Student: The target is a DUF669 domain-containing protein from Bacillota: MDFSKFDEQVDSKQLEEQIKEAKENGDFGETPAGSYEAKIEKLELGETKDGRPMFKAQLRLTSGLGDEEEKYMSRFKKKKPCIFMNRVMFGTKNDGMMINSVLGWLDKLEPEKPVTFGSYSEFAELILDLDEELEGLNCEIKYDNDAFNSISIVEVWDD

The starting minibinder is: SVLASFGITPEQLIDILRDKDPPLERSFVKFVKDGKFTPEQREEGKAQIMTFLLENEDEVRRRLRQ

A model of the two together, with the target as the first chain:
């Protein structure tokens, strides 16, 4: 009972920090279309809810390369925003098209390891290797949420 | 032809996208209306729509029965 005042003070301070963090990381609207610097953060061969193989890429935006992009990026004081590229790769007569689009996207990151598809199992192992190789890779990308949420790799950059 | 294999009209897809992926809905409406996209963007659009439908297949088909 003697410490109830401290509990209230801790709760109030924690609440203020939570409000501040939500504001800094909150929804500032959709990521505007444009050009960005980004880092590859995660590549994986995952699954849809019903178990279909799905390629997933997570990119961390690090800076905007135009006026509107820079304005958007300036709102993030702690963790920078992510964008995602997802592609289902199994279960239709369009599987070849979907696989080829992923292979072409990965090739633009200029990996040392050849980007090929022999089987889903071999591809899963390749994606694990590429995730390790390409983690933190800096690149210029073009993002367009008015053009099907597209992420185009424009150029890879050395550190 | 992807829409046909799901038995879905463009209007039905627009309604589903509006709830699930508003940016993708806007792109699809633009594509259906006047199609001001590069060939590369058109291919990306087909892939994104296909991925959406396959990722959400059970929910999409359930909504179409309602």
């Amino acid at each position: 009972m003697d410490f109830s005042k401290f509990d209230e003070q801790v709760d109030s301070k924690q609440l203020e920090e939570q409000i501040k963090e939500a504001k800094e990381n909150g929804d500032f609207g959709e990521t505007p279309a444009g050009s960005y610097e980004a880092k590859i953060e995660k590549l994986e061969l995952g699954e849809t809810k019903d178990g279909r193989p799905m390629f997933k890429a997570q990119l961390r935006l690090t800076s905007g390369l135009g006026d509107e992009e820079e304005k958007y990026m300036s709102r993030f004081k702690k963790k920078k925003p992510c964008i995602f590229m997802n592609r289902v790769m199994f279960g239709t007569k369009n599987d070849g098209m979907m696989i080829n689009s992923v292979l072409g996207w990965l090739d633009k990151l200029e990996p040392e390891k050849p980007v090929t598809f022999g089987s889903y199992s071999e591809f899963a192992e390749l994606i694990l290797d590429l995730d390790e190789e390409l983690e933190g890779l800096n690149c210029e990308i073009k993002y367009d949420n008015d053009a099907f949420n597209s992420i185009s790799i424009v150029e890879v950059w050395d550190d | 032809s992807v829409l046909a294999s799901f038995g879905i009209t463009p209007e039905q897809l627009i309604d589903i996208l509006r709830d699930k992926d508003p940016p993708l809905e806007r792109s699809f409406v633009k594509f259906v209306k006047d199609g001001k996209f590069t060939p590369e963007q058109r291919e990306e659009g087909k892939a994104q729509i296909m991925t959406f439908l396959l990722e959400n297949e059970d929910e999409v088909r359930r909504r179409l029965r309602q």

Tutor: All structures and binding outcomes here are computational predictions, and none has been measured.

Student: Should I expect F37K, T51I and E55Q together to leave binding intact, or change it?

Tutor: Change it, for the worse, in the prediction. In the starting binder, F37 rests on target A147 and F148, T51 hydrogen-bonds to the backbone of target V88, and E55 lies against target T48 and M54. The variant has no reliable pose. Putting a charge on a nonpolar patch and removing threonine's hydroxyl are both plausible costs.

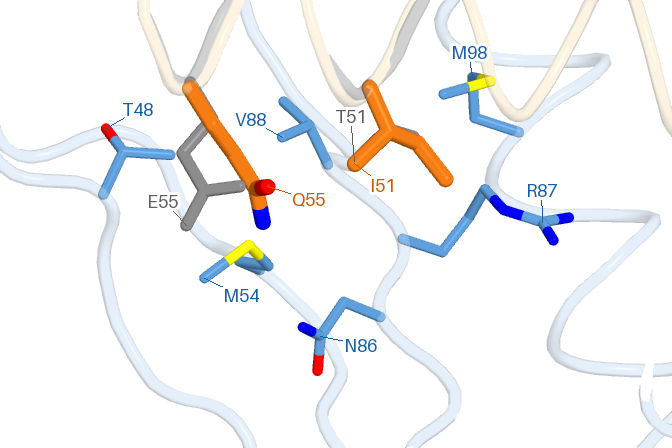
T51I and E55Q overlaid on the earlier pose near target T48, M54 and V88, with old side chains gray, new ones orange and target residues blue. In every panel, a dashed line is a polar contact in that particular model; the text goes by what most predictions agree on, which may be fewer bonds.

Student: With D21Y, Q41R and E43Y, would the binder hold on more firmly?

Tutor: No, less firmly, the model suggests. Binder Q41 sits against target A147, while D21 and E43 only graze target N149 and M97. All three replacements are bulkier, but without a dependable pose I cannot say which one fits poorly.

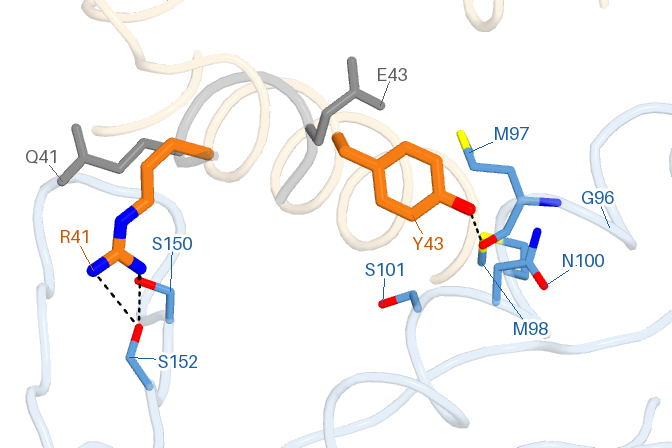
Q41R and E43Y near target M97, S101 and S150.

Student: Would a P23F, R26T variant be preferred over the running best?

Tutor: No, the running best is predicted to bind better. Binder P23 touches target E30, and R26 forms salt bridges with target E30 and D146. Threonine is short and neutral, so it cannot replace that charge pairing, which may be why the variant finds no convincing placement.

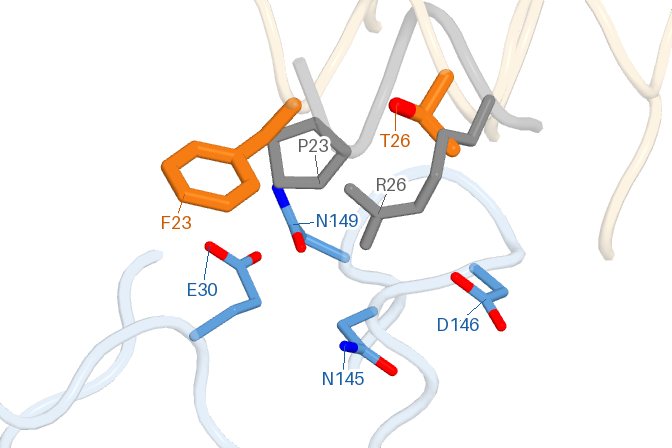
P23F and R26T near target E30 and D146.

Student: Is F28H, F31S and A47G a gain-of-affinity combination?

Tutor: No, it reduces predicted affinity, and the pose becomes uncertain. Binder F31 leans on target F148, F28 brushes that same ring, and A47 meets target R87. The mutations strip away nonpolar surface, and glycine may also loosen the binder's fourth helix.

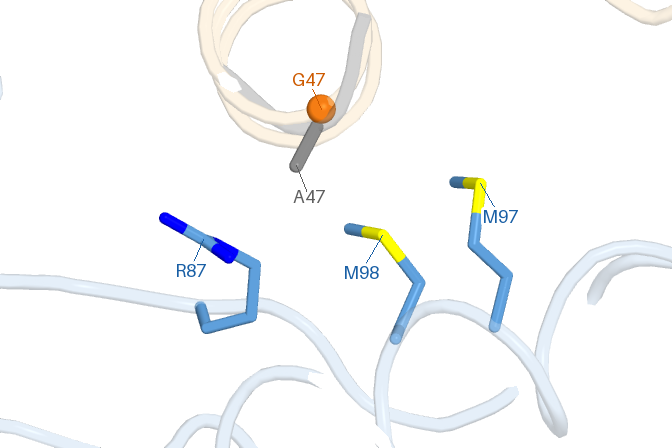
A47G overlaid on the earlier pose beside target R87, M97 and M98.

Student: Is binding lower or higher after S27T and G45E?

Tutor: Lower, as modelled, with no trustworthy pose. Binder S27 lies against target F148 and hydrogen-bonds to the backbone of target D146 and F148, while G45 just reaches that ring. Threonine keeps a hydroxyl, so perhaps its extra methyl or the new glutamate crowds this loop.

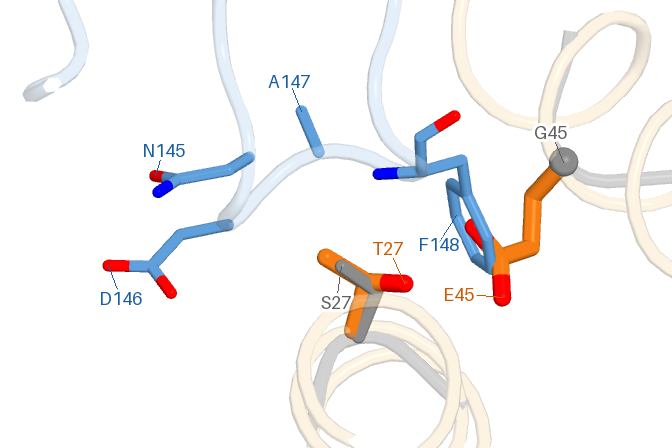
S27T and G45E overlaid on the earlier pose beside target D146, A147 and F148.

Student: What do R26F and F28L do to affinity?

Tutor: They lower it in the prediction, leaving the placement unresolved. Binder F28 has only a glancing contact with target F148, but R26 pairs with the acidic target E30 and D146. Phenylalanine, like threonine earlier, offers them no positive charge, though neither replacement appears alone.

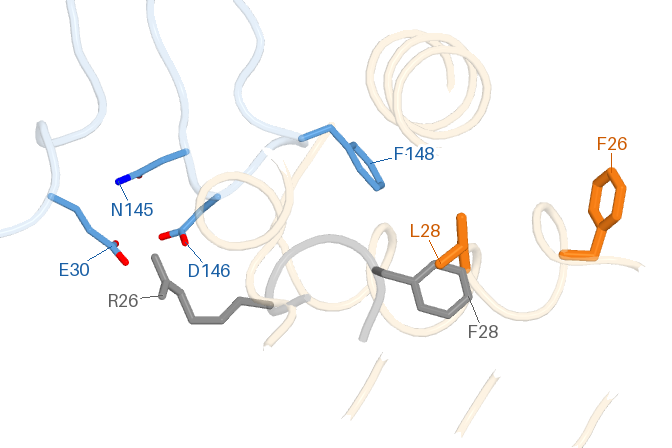
R26F and F28L overlaid on the earlier pose near target E30, D146 and F148.

Student: Should I expect M50R and L54K to change binding?

Tutor: They leave predicted binding about intact, although the pose shifts. Binder M50 originally contacts target T92 and M98, and L54 contacts target R52, V88 and T92. Now R50 sits near the like charge of target R52, and K54 has no steady partner. Some packing elsewhere goes too, but binder Q41 and E43 gain hydrogen bonds to target S150 and N94, respectively, which may compensate.

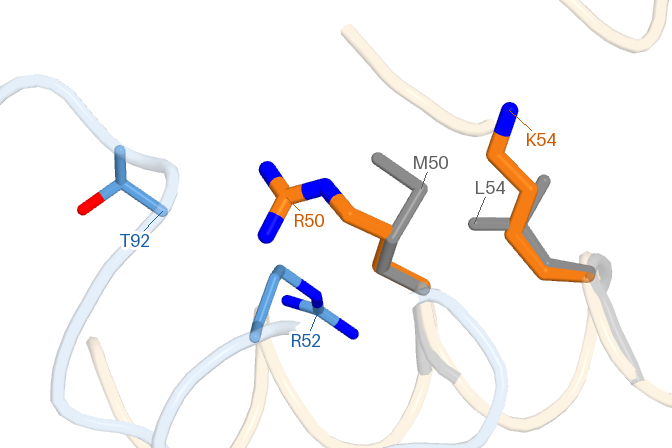
M50R and L54K near target R52 and T92, with the old binder overlaid on the new pose.

Student: With F37A and L54D, would the binder grip more firmly?

Tutor: No, a weaker grip is expected, and no pose stands out. Alanine removes the ring that binder F37 lays on target A147 and F148. Aspartate puts a short, charged side chain where binder L54 covers target V88 and T92. Either could be costly.

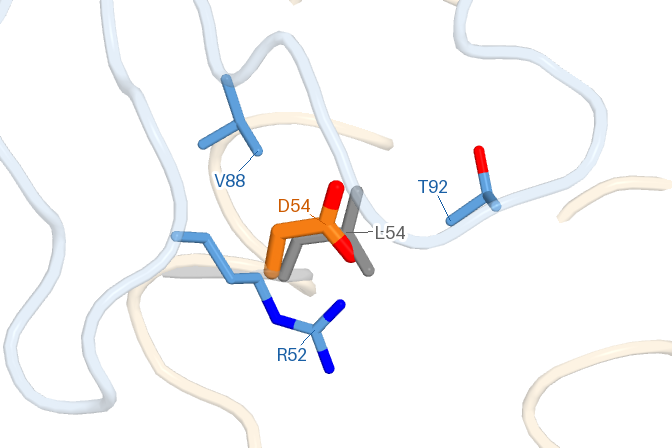
L54D overlaid on the earlier pose near target R52, V88 and T92.

Student: Would L24W with L54Q be preferred over the running best?

Tutor: No, the prediction favors the running best and cannot place the variant reliably. Binder L24 nestles against target F148, where tryptophan may be too large. Glutamine at binder position 54 brings a polar amide to the patch around target V88, which may suit leucine better.

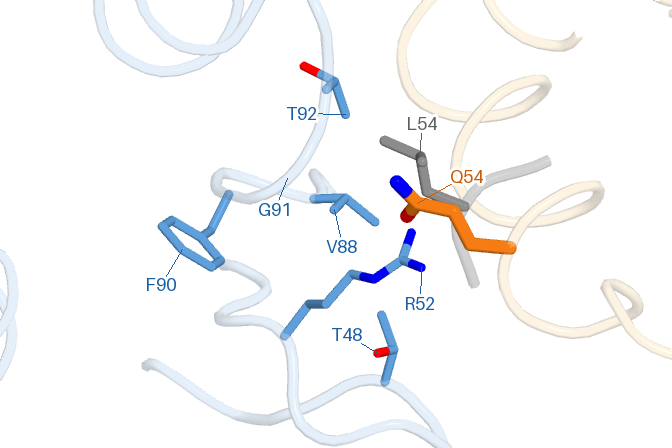
L54Q near target R52, V88 and T92.

Student: Is V2I, M50N and E55L a gain-of-affinity combination?

Tutor: Yes, predicted affinity improves, and this becomes the running best. Binder L55 keeps glutamate's contacts with target T48 and M54 and adds V88, a sensible match for a nonpolar side chain. N50 keeps target M98 but loses T92, while I2 grazes target M97 as well as N94.

Elsewhere, binder F6 meets target T92, K46 meets target M97, and Q48 hydrogen-bonds to the backbone of target F148, though binder P23 leaves target E30. The credit belongs to the mutations jointly.

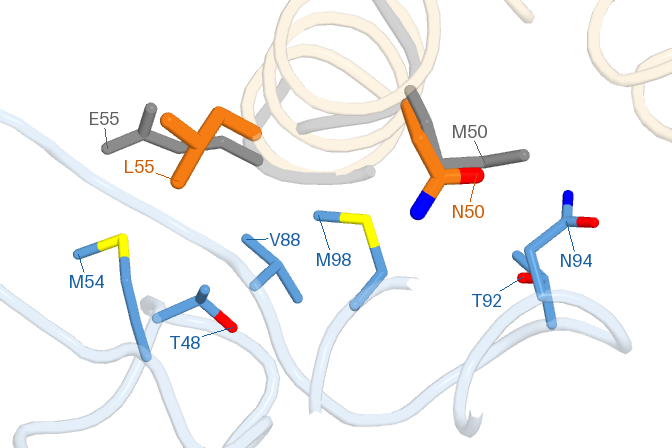
E55L and M50N near target T48, M54, V88 and M98.

Student: Is binding lower or higher after R26M and L54V?

Tutor: Much lower, by prediction, with no credible pose. Methionine is long but cannot form binder R26's salt bridges to target E30 and D146. Valine stays nonpolar, but may fall short of the surface that binder L54 covers on target R52, V88 and T92.

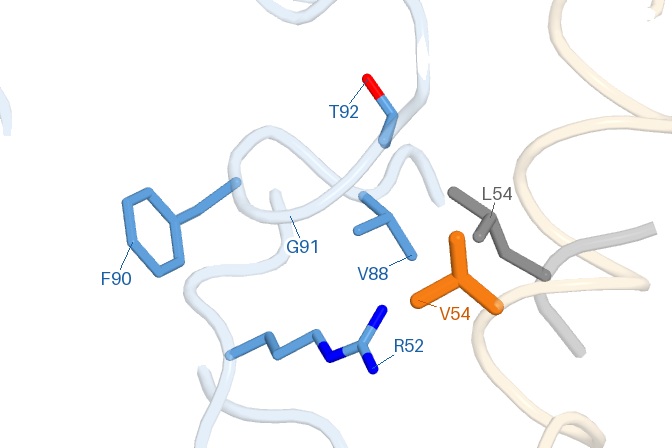
L54V near target R52, V88 and T92.

Student: What do F31L and F37W do to affinity?

Tutor: They lower computed affinity sharply. Both binder phenylalanines lie against target F148 in the running best, and F37 also touches target A147. The variant cannot be placed with confidence. Since both replacements are hydrophobic, I infer that shape matters around that target ring.

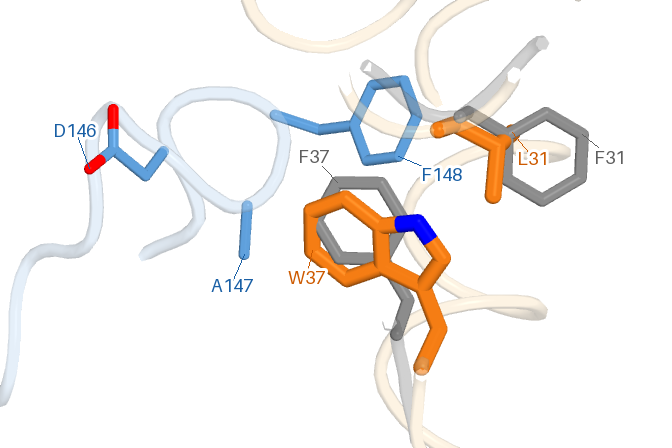
F37W and F31L near target A147 and F148.

Student: Should I expect I2K and F6Y to leave binding intact?

Tutor: No, the predicted change is for the worse. Binder I2 skims target N94 and M97, and F6 rests on target T92. The added charge and hydroxyl might disturb these contacts or the first helix's own packing, but the pose is too uncertain to tell.

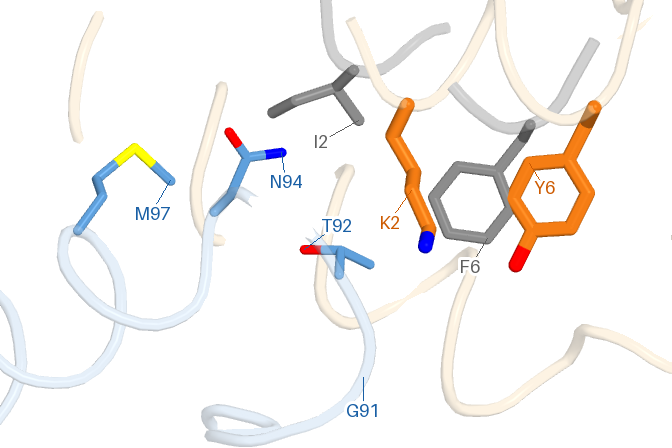
I2K and F6Y overlaid on the earlier pose near target T92, N94 and M97.

Student: With S5D and A47L, would the binder hold on more firmly?

Tutor: Yes, far more firmly in the model, making this the running best. Binder S5 hardly reaches target K93, whereas D5 forms a salt bridge with it. Binder L47 keeps alanine's contacts with target R87 and M98 and extends to M97 and S101, apparently filling spare room beside the methionines.

Either mutation or both could drive the gain. It comes despite binder T51 losing touch with target R87 and binder D58 approaching the like-charged target D50.

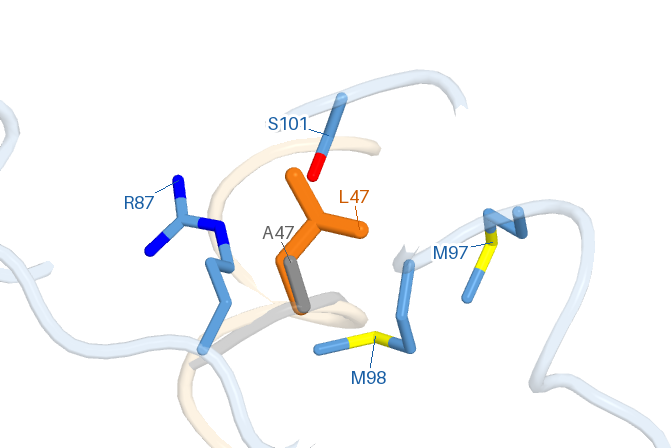
A47L near target R87, M97, M98 and S101.

Student: Would F37L with L54I be preferred over the running best?

Tutor: No, the running best is predicted to bind far better. Binder L37 keeps target A147 but loses F148, and I54 keeps target R52 and T92 but loses V88. Binder T51 also gives up target N86 and its hydrogen bond to the V88 backbone, and binder F6 leaves target T92. These conservative mutations seem to loosen the fit well beyond their own positions.

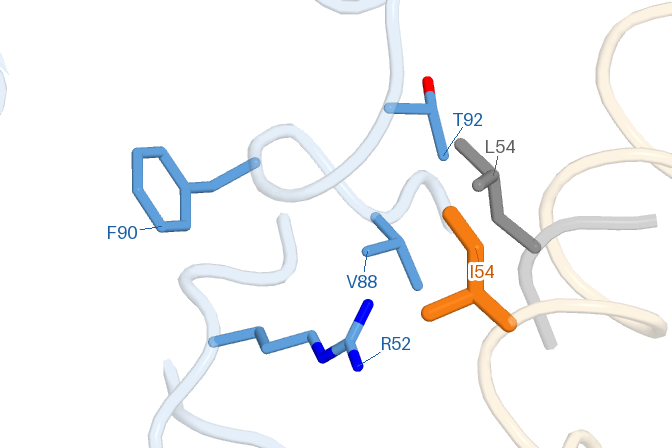
L54I near target R52, V88 and T92.

Student: Is D34G with E43Y a gain-of-affinity pair?

Tutor: Yes, modelled affinity improves, and both join the running best. Binder E43 only brushes target M97, while Y43 lays its ring against target M97 and S101. Binder position 34, in a loop, has no steady target contact before or after. Tyrosine is the likelier contributor, though glycine could act indirectly. E43Y also appears in the weaker variant of the second step, so its partners or the surrounding sequence seem to matter.

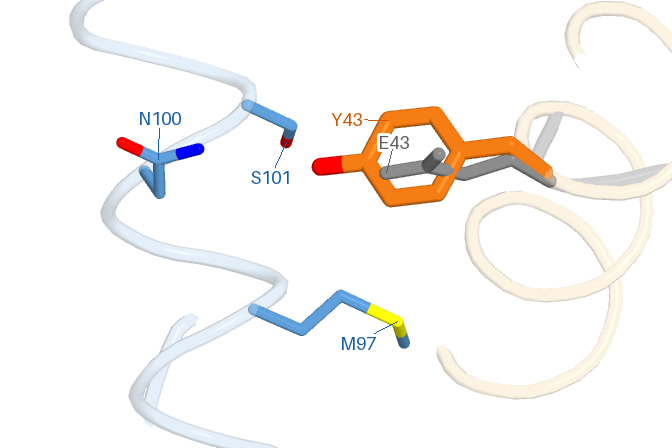
E43Y near target M97, N100 and S101.

Student: Is binding lower or higher after K20F and T51N?

Tutor: Lower, in the prediction. Binder position 20 makes no lasting target contact either way. N51 keeps threonine's hydrogen bond to the target V88 backbone and adds bonds to target N86, while its packing moves from target N86 and V88 to R87 and M98. Meanwhile, binder Y43 loses target S101 and L55 loses target T48. The extra hydrogen bonds may not repay that lost packing.

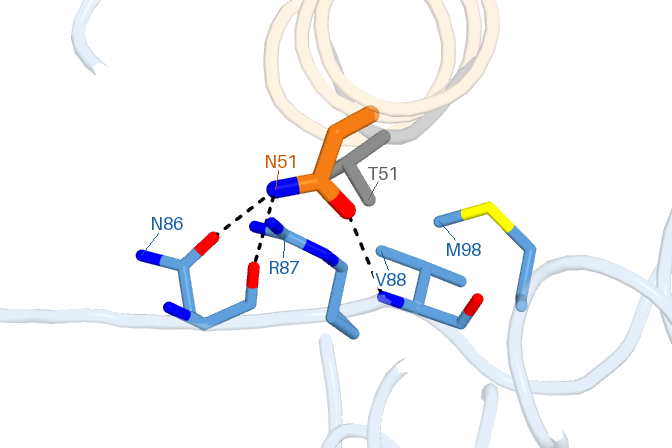
T51N near target N86, R87, V88 and M98.

Student: What do K20F, Y43M and T51N together do to affinity?

Tutor: They lower predicted affinity relative to the running best. Binder F20 again has no steady partner, and N51 makes the same contacts as in the previous step. Binder M43 touches target M97 but lacks tyrosine's contact with S101. Because K20F and T51N are unfavorable even without it, methionine's own effect is unclear.

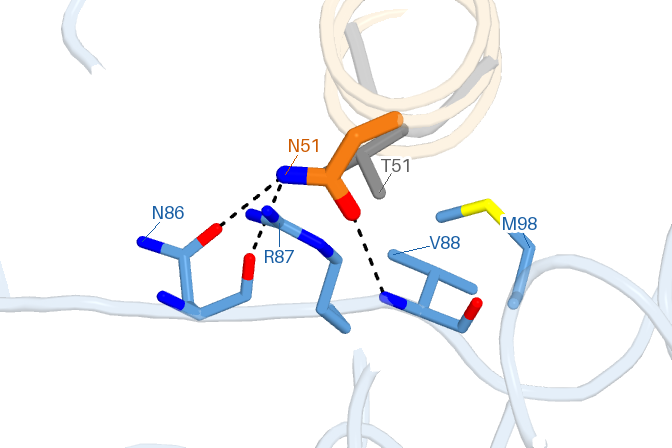
T51N in the variant with K20F and Y43M, near target N86, R87, V88 and M98.

Student: Which design is best overall?

Tutor: The one carrying V2I, S5D, D34G, E43Y, A47L, M50N and E55L. It has a confidently modelled interface and is predicted to bind far better than the start. Its sequence is: SILADFGITPEQLIDILRDKDPPLERSFVKFVKGGKFTPEQRYEGKLQINTFLLLNEDEVRRRLRQ

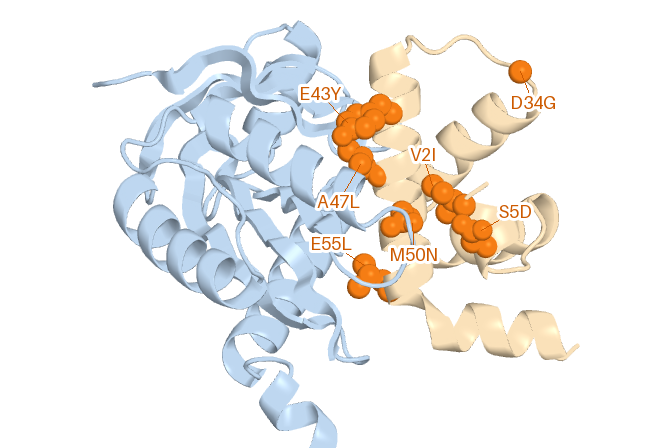
The final complex, with the target pale blue, the binder pale orange and side chains that differ from the start as orange spheres.

Student: What does this target want from a binder?

Tutor: The predictions favor close packing from the binder's fourth helix: leucine at 47 and tyrosine at 43 against target M97 and S101, leucines at 54 and 55 around target V88, and threonine at 51 bonding to its backbone. Target F148 is best surrounded by binder L24, F31 and F37, with S27 and Q48 bonding to its backbone. Favored charge pairs are binder D5 with target K93, R26 with target E30 and D146, E44 with target R87, and E57 with target R52.

With the caution that every mutation comes in company, the predictions argue against removing the charge at binder position 26, reshaping the side chains around target F148, or replacing binder L54, even with valine or isoleucine. They also give no reason to trade snug packing for extra hydrogen bonds.